Interviewer: The target is small ribosomal subunit protein eS24 from Nitrososphaerota.

Target sequence: MGIKMLEKLSESRNDVIGRSELILVADVDGGTPSRGETIKAVSELLKIDTNRLALVRIKPSFGSSKTLINVRVYDTPEALLIFEPRYRLIRQGLLEPKKEKGRAAS

Starting nanobody, numbered sequentially: QVQLQESGGGLVQAGGSLRLSCAASGRTSSIGMYGWFRQAPGKEREFVAAIIWRNGKTYDADSVKGRFAISRDNAKNTVYLQMNSLKPEDTAVYYCAAVVIRRIYGGLEFDEYWGQGTQVTVSS

Structure prediction before any mutation:
Amino acid sequence: MGIKMLEKLSESRNDVIGRSELILVADVDGGTPSRGETIKAVSELLKIDTNRLALVRIKPSFGSSKTLINVRVYDTPEALLIFEPRYRLIRQGLLEPKKEKGRAAS
Amino acid sequence: QVQLQESGGGLVQAGGSLRLSCAASGRTSSIGMYGWFRQAPGKEREFVAAIIWRNGKTYDADSVKGRFAISRDNAKNTVYLQMNSLKPEDTAVYYCAAVVIRRIYGGLEFDEYWGQGTQVTVSS
């Protein structure tokens, strides 16, 4: 199972925070790829480490024959860590979830 | 905010040719990709062809490769499907679709829009 094609539909640049936002389209074998498979394929296509990529959305489209991908490319890993919300960083394995110690309700 | 109108369908004999058109109106500058799909009665809708607007690259389903060609006229915001060597199994309603990309606060989003379809009937 994998991504057979990956093409850029649109790109938008934000120089203030140092990122580009991309909309990509993919052909995939066997249905919508996992978020992990998608990040890896985008990293390989763009030749950019995953610590500079944020996967915003994956959606099957065109009757599931194509998959649309919204990804952000940060100029540095530091910019990604600063500007991406914690939930996305955790979902991508770039940040560990924390559980506060000593909650009375436990 | 984008409307798609198909035209050019009809009745044609096997081995014949037909050209479908899809005219886009509204906020057409935001369309990133067009596609053609078809649906025969009682069957699932299937992909036929697509064109990426940014670079003009095209993709065809294996079932129509070498017989159908998607193309565009940038000035008219129109895509075409040239259908050659038609077979009875090509009989279907043909739909135009577009992926629209919009800027929102915090990023980009995308939506799909579909036309109402045009009937193609291929007689033996």

Designer: All structures and outcomes here are computed predictions, not measurements.

Interviewer: What does Gly107Asn, in the binder's CDR3, do?

Designer: It is predicted to bind about as well as the parent, meaning the best design so far, so it is dropped. Gly107 only grazes the target's Glu21 and Arg72. Asn107 hydrogen-bonds to Arg72, but the binder's Gly106 loses its backbone bond to that residue, so the changes may cancel.

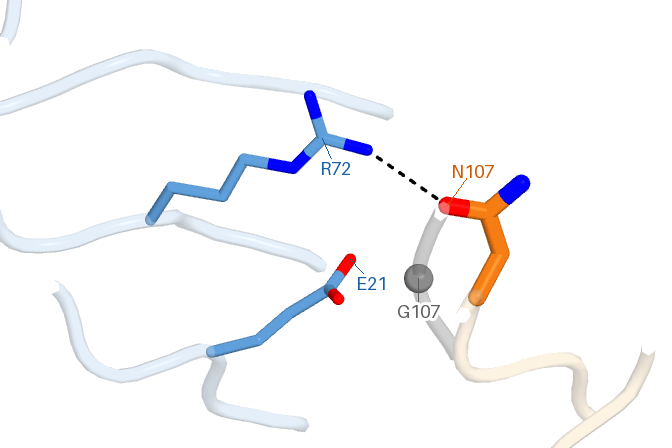
Gly107Asn near Glu21 and Arg72, with the old side chain gray, the new one orange and target residues blue. Dashes in these pictures mark polar contacts in a single prediction; the text counts only contacts that most of the models share.

Interviewer: And Gly32Pro/Tyr34Trp, in CDR1?

Designer: Predicted binding is essentially unchanged, and the parent stays. Before and after, position 32 merely brushes the target's Leu9, and position 34 its Phe62. In CDR3, Phe110 gains a backbone hydrogen bond to target Lys59, while Val99 and Ile101 lose some packing.

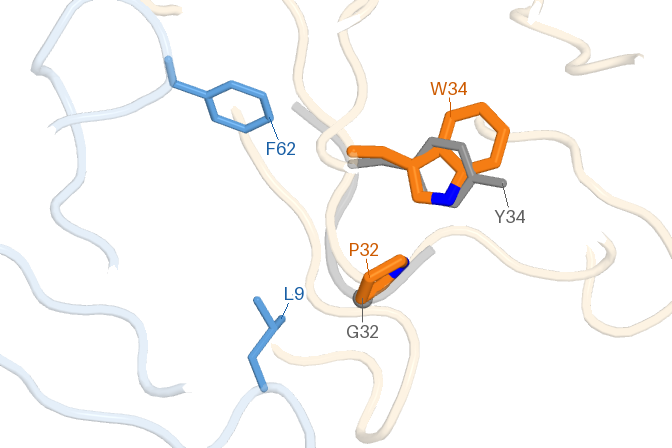
Gly32Pro/Tyr34Trp with target Leu9 and Phe62.

Interviewer: How about Arg54Glu/Phe110Trp, in CDR2 and CDR3?

Designer: This pair is predicted to bind better and becomes the parent. Arg54 lies against the target's Lys8 and Leu9, placing positive charges close together; Glu54 hardly reaches either. Trp110 keeps the old ring's packing with target Ile23, Arg57 and Leu68, gives up Lys59 and a backbone bond to Arg57, and hydrogen-bonds to Ser61. Less repulsion or a larger ring could help, but this step cannot separate them.

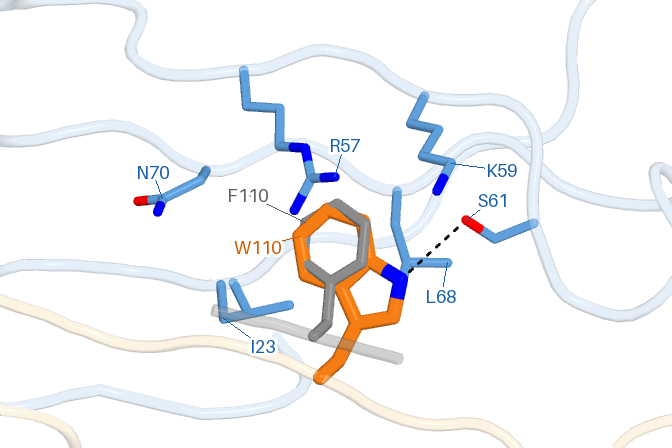
Phe110Trp among target Ile23, Arg57, Lys59, Ser61 and Leu68.

Interviewer: What comes of Gly106Ala/Gly107Phe, in CDR3?

Designer: The prediction is worse binding, so neither is kept. Phe107 rests against the target's Arg72, but position 106 loses its backbone hydrogen bond there. Glycine allows backbone shapes that other residues resist, so replacing both may strain the loop.

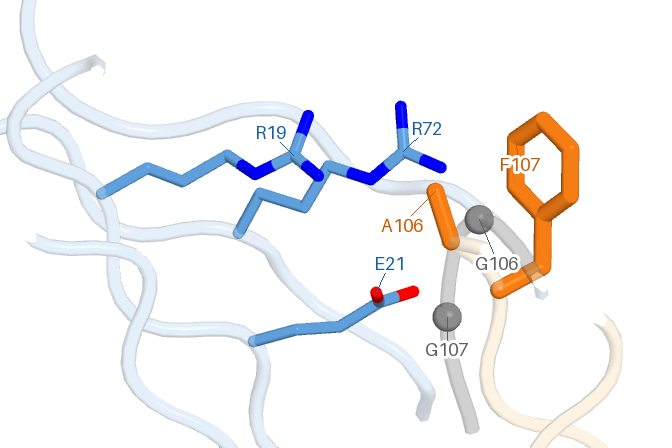
Gly106Ala/Gly107Phe beside target Arg19, Glu21 and Arg72.

Interviewer: And Gly35Tyr, in CDR1?

Designer: That design is predicted to bind better, and it takes over as parent. Glycine scarcely reaches the target's Phe62, whereas tyrosine packs against Phe62 and Lys66 and hydrogen-bonds to Ser61. The binder's Glu112 also regains a bond to Ser61, though Met33 loses contact with Phe62. The ring probably fills space that glycine leaves empty.

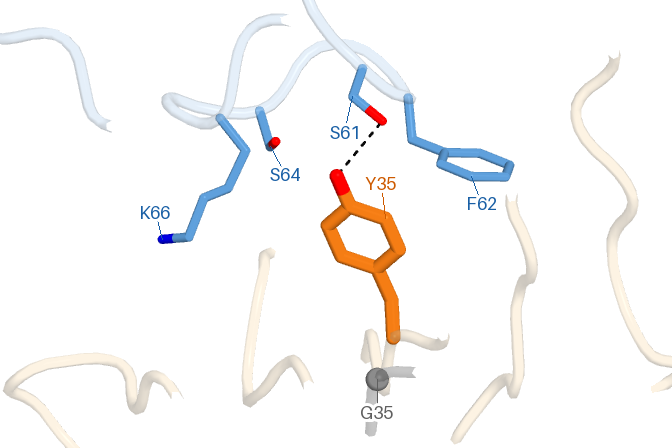
Gly35Tyr with target Ser61, Phe62, Ser64 and Lys66.

Interviewer: What about Gly32Pro/Ala98Leu, in CDR1 and CDR3?

Designer: Far worse binding is predicted, and the parent stands. The binder cannot be placed reliably on the target, so there are no new contacts to read. In the parent, Gly32 and Ala98 only skim target Leu9 and Phe62, respectively. Since Pro32 is tolerated in an earlier pair, crowding by Leu98 is plausible, though unproven.

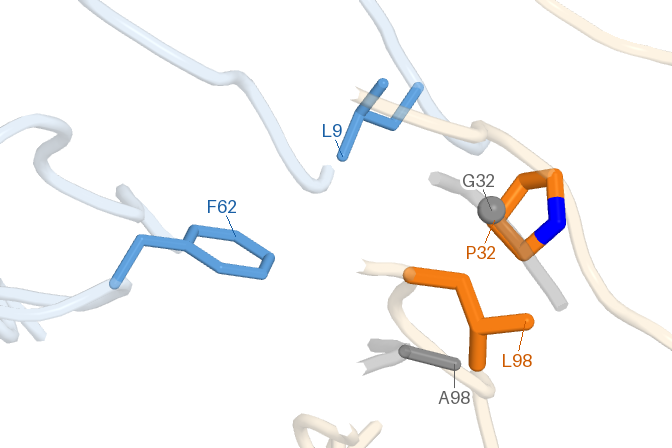
Gly32Pro/Ala98Leu with target Leu9 and Phe62.

Interviewer: How does Leu108Val, in CDR3, fare?

Designer: It comes out level in predicted binding and is not adopted. Valine keeps leucine's contact with target Glu21 and Ile23, but loses Ser12 and the backbone bond to Asn70. The binder's Arg103 also loses its hydrogen bond to Ser12. The retained packing may be what matters most.

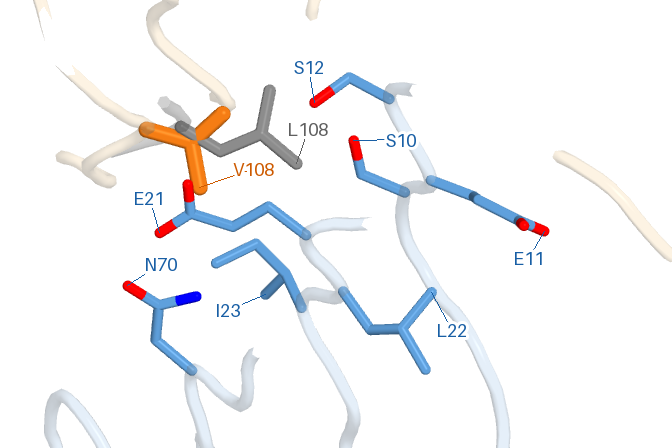
Leu108Val near target Ser12, Glu21, Ile23 and Asn70.

Interviewer: And Lys57Asn/Leu108Tyr, in CDR2 and CDR3?

Designer: Together they are predicted to bind far worse, and are discarded. Asn57 replaces a salt bridge to the target's Glu7 with a hydrogen bond. Tyr108 still meets target Glu21 and Ile23 but leaves Ser12, and its backbone bonds to Arg57 instead of Asn70, suggesting that the bulky ring shifts the loop. Either swap could be responsible.

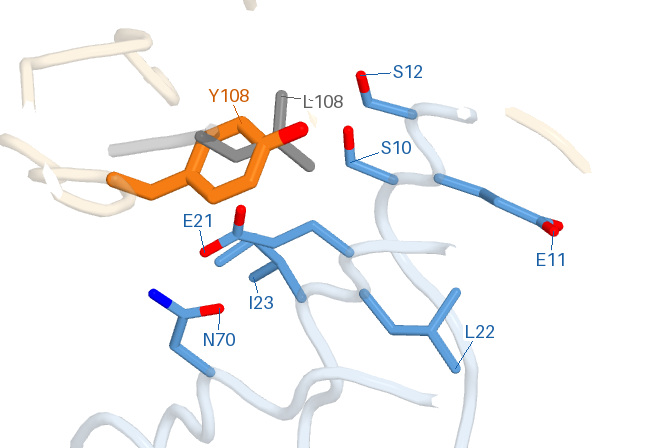
Leu108Tyr near target Ser12, Glu21, Ile23 and Asn70.

Interviewer: What happens with Gly107Arg?

Designer: This swap alone is predicted to bind far worse, so glycine stays. Arg107 makes only glancing contact with target Glu21 and Arg72. Elsewhere, the binder's Ile52 loses target Val25, and Glu112 loses its bond to the backbone of target Phe62. Because asparagine is tolerated here, the trouble may be arginine's length or its positive charge near Arg72.

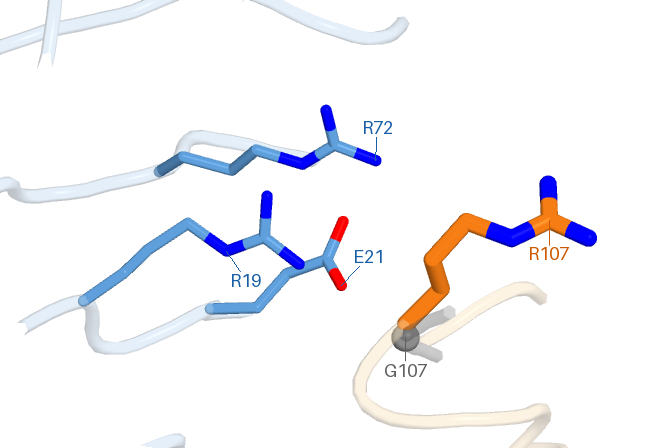
Gly107Arg beside target Arg19, Glu21 and Arg72.

Interviewer: And Tyr35Gly/Leu108Arg?

Designer: Predicted binding is worse, and the parent is retained. Gly35 gives up tyrosine's hydrogen bond to target Ser61 and its packing with Phe62 and Lys66. Arg108 still lies against target Glu21 and Ile23 and hydrogen-bonds to Ser12. Given the earlier gain from Tyr35 alone, its removal is the likelier cause.

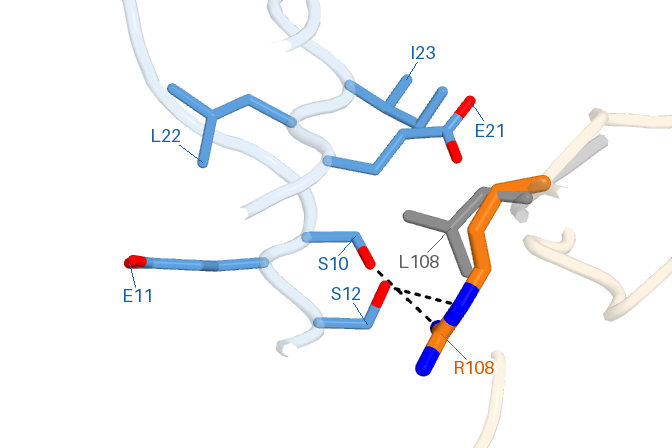
Leu108Arg with target Ser12, Glu21 and Ile23.

Interviewer: What of Tyr35Leu/Tyr113Phe, in CDR1 and CDR3?

Designer: The pair is predicted to bind much like the parent and is left behind. Leu35 covers target Phe62 and Lys66 without bonding to Ser61, while position 113 goes from grazing Phe62 to having no lasting contact. This suggests that filling the space at 35 matters more than the hydroxyl.

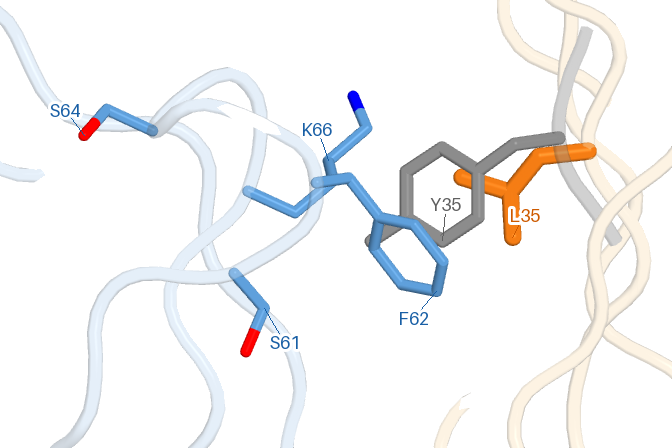
Tyr35Leu with target Ser61, Phe62, Ser64 and Lys66.

Interviewer: How about Gly32Ala/Tyr59Phe, in CDR1 and CDR2?

Designer: Better binding is predicted, making this the parent. The contacts do not explain why. Ala32 remains marginal to target Leu9, and Phe59 sits against target Met5 and Lys66 just as tyrosine does. A stiffer CDR1 or a less polar ring might contribute, but neither swap is isolated.

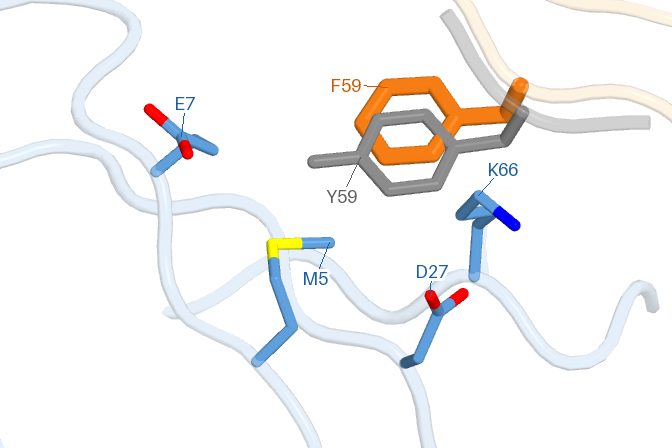
Tyr59Phe among target Met5, Glu7, Asp27 and Lys66.

Interviewer: And Ala32Gly/Ala97Thr, in CDR1 and CDR3?

Designer: This design is predicted to bind far worse, so both alanines stay. Thr97 touches target Phe62 as alanine does, but the binder's Tyr35, Ile101 and Gly106 lose contacts with target Lys66, Ser10 and Arg19, respectively, despite new packing in CDR2. A branched side chain beside Phe62 may shift the binder, although reverting position 32 could also cost.

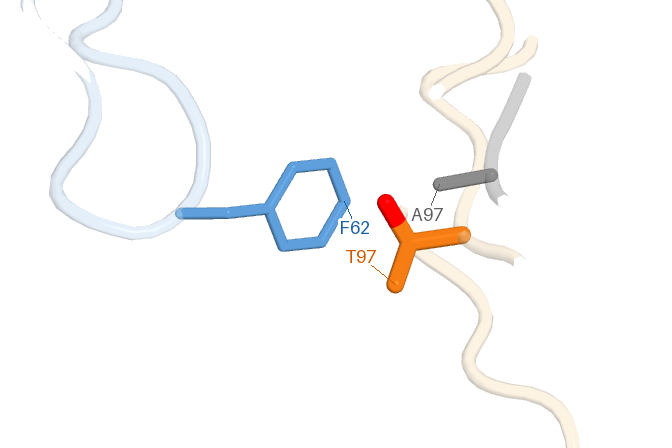
Ala97Thr beside target Phe62.

Interviewer: What does Trp110Tyr, in CDR3, do?

Designer: With tyrosine, the nanobody is predicted to bind worse, and tryptophan is kept. Both rings contact target Ile23, Arg57 and Leu68, so the partners alone offer no explanation. Tryptophan's broader face may cover that patch more fully.

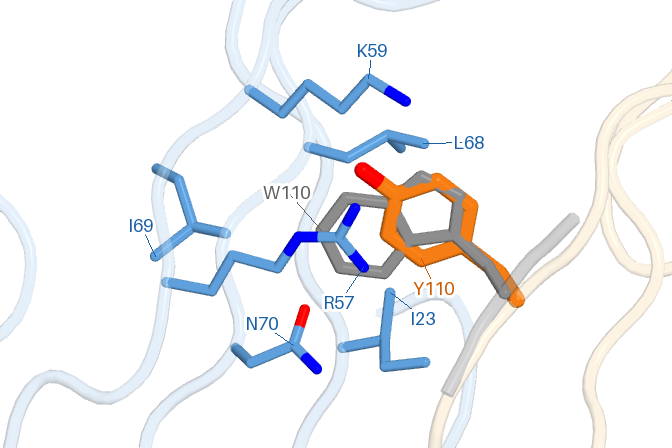
Trp110Tyr among target Ile23, Arg57, Lys59 and Leu68.

Interviewer: And Lys57His/Tyr105Arg, in CDR2 and CDR3?

Designer: Predicted binding holds steady, and the parent remains. His57 trades the salt bridge with target Glu7 for a hydrogen bond, and the binder's Asn55 also bonds to Glu7, perhaps compensating. Neither residue at 105 keeps hold of the target. The salt bridge itself seems dispensable.

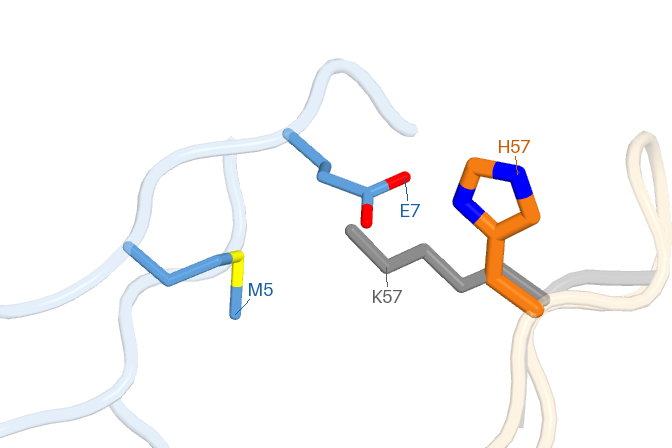
Lys57His with target Met5 and Glu7.

Interviewer: How does Ile101Val, in CDR3, fare?

Designer: It is predicted to bind about equally well and is not carried forward. Both side chains rest on target Ser10 and Ile23, so isoleucine's extra carbon appears to add little.

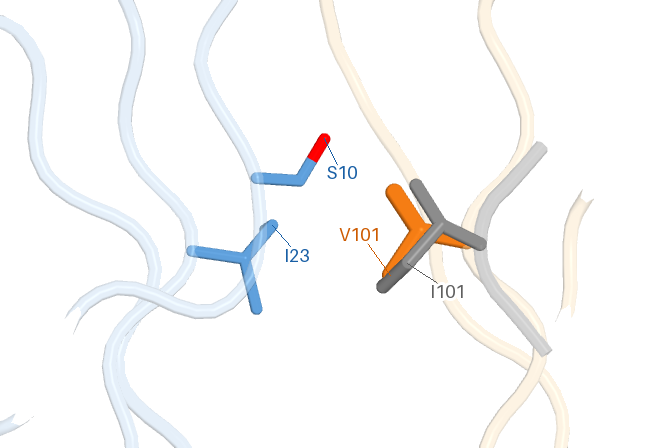
Ile101Val with target Ser10 and Ile23.

Interviewer: Which design is best overall?

Designer: The one carrying Gly32Ala/Gly35Tyr/Arg54Glu/Tyr59Phe/Phe110Trp. It is predicted to bind far better than the starting nanobody, with a confidently modelled interface.

Its sequence is: QVQLQESGGGLVQAGGSLRLSCAASGRTSSIAMYYWFRQAPGKEREFVAAIIWENGKTFDADSVKGRFAISRDNAKNTVYLQMNSLKPEDTAVYYCAAVVIRRIYGGLEWDEYWGQGTQVTVSS

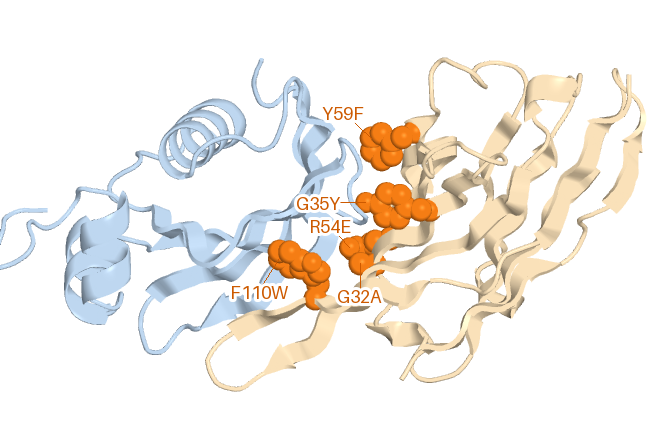
The final complex, with the target pale blue, the binder pale orange and side chains that differ from the start as orange spheres.

Interviewer: So what does this target want from a binder?

Designer: The predictions favor enclosing the target's Phe62 with the binder's Tyr35, Phe37, Ala97 and Trp114, while Glu112 hydrogen-bonds to target Ser61 and the Phe62 backbone. Filling position 35 is the only gain traced to a single swap, and leucine appears to serve there too.

Around the target's Ile23, they favor tryptophan over tyrosine at binder position 110, and accept medium or smaller aliphatic side chains at 101 and 108. In the modelled complex, CDR3 also holds on through backbone bonds from Gly106 and Leu108 and a salt bridge from Glu109 to target Arg57. In CDR2, the favored design has a polar partner for target Glu7 at 57, an aromatic ring at 59, and no positive charge at 54, near target Lys8.

The predictions argue most directly against arginine at 107. They also caution against extra bulk at 97, 98 and 106 and a ring at 107 or 108, though those warnings come only from paired swaps.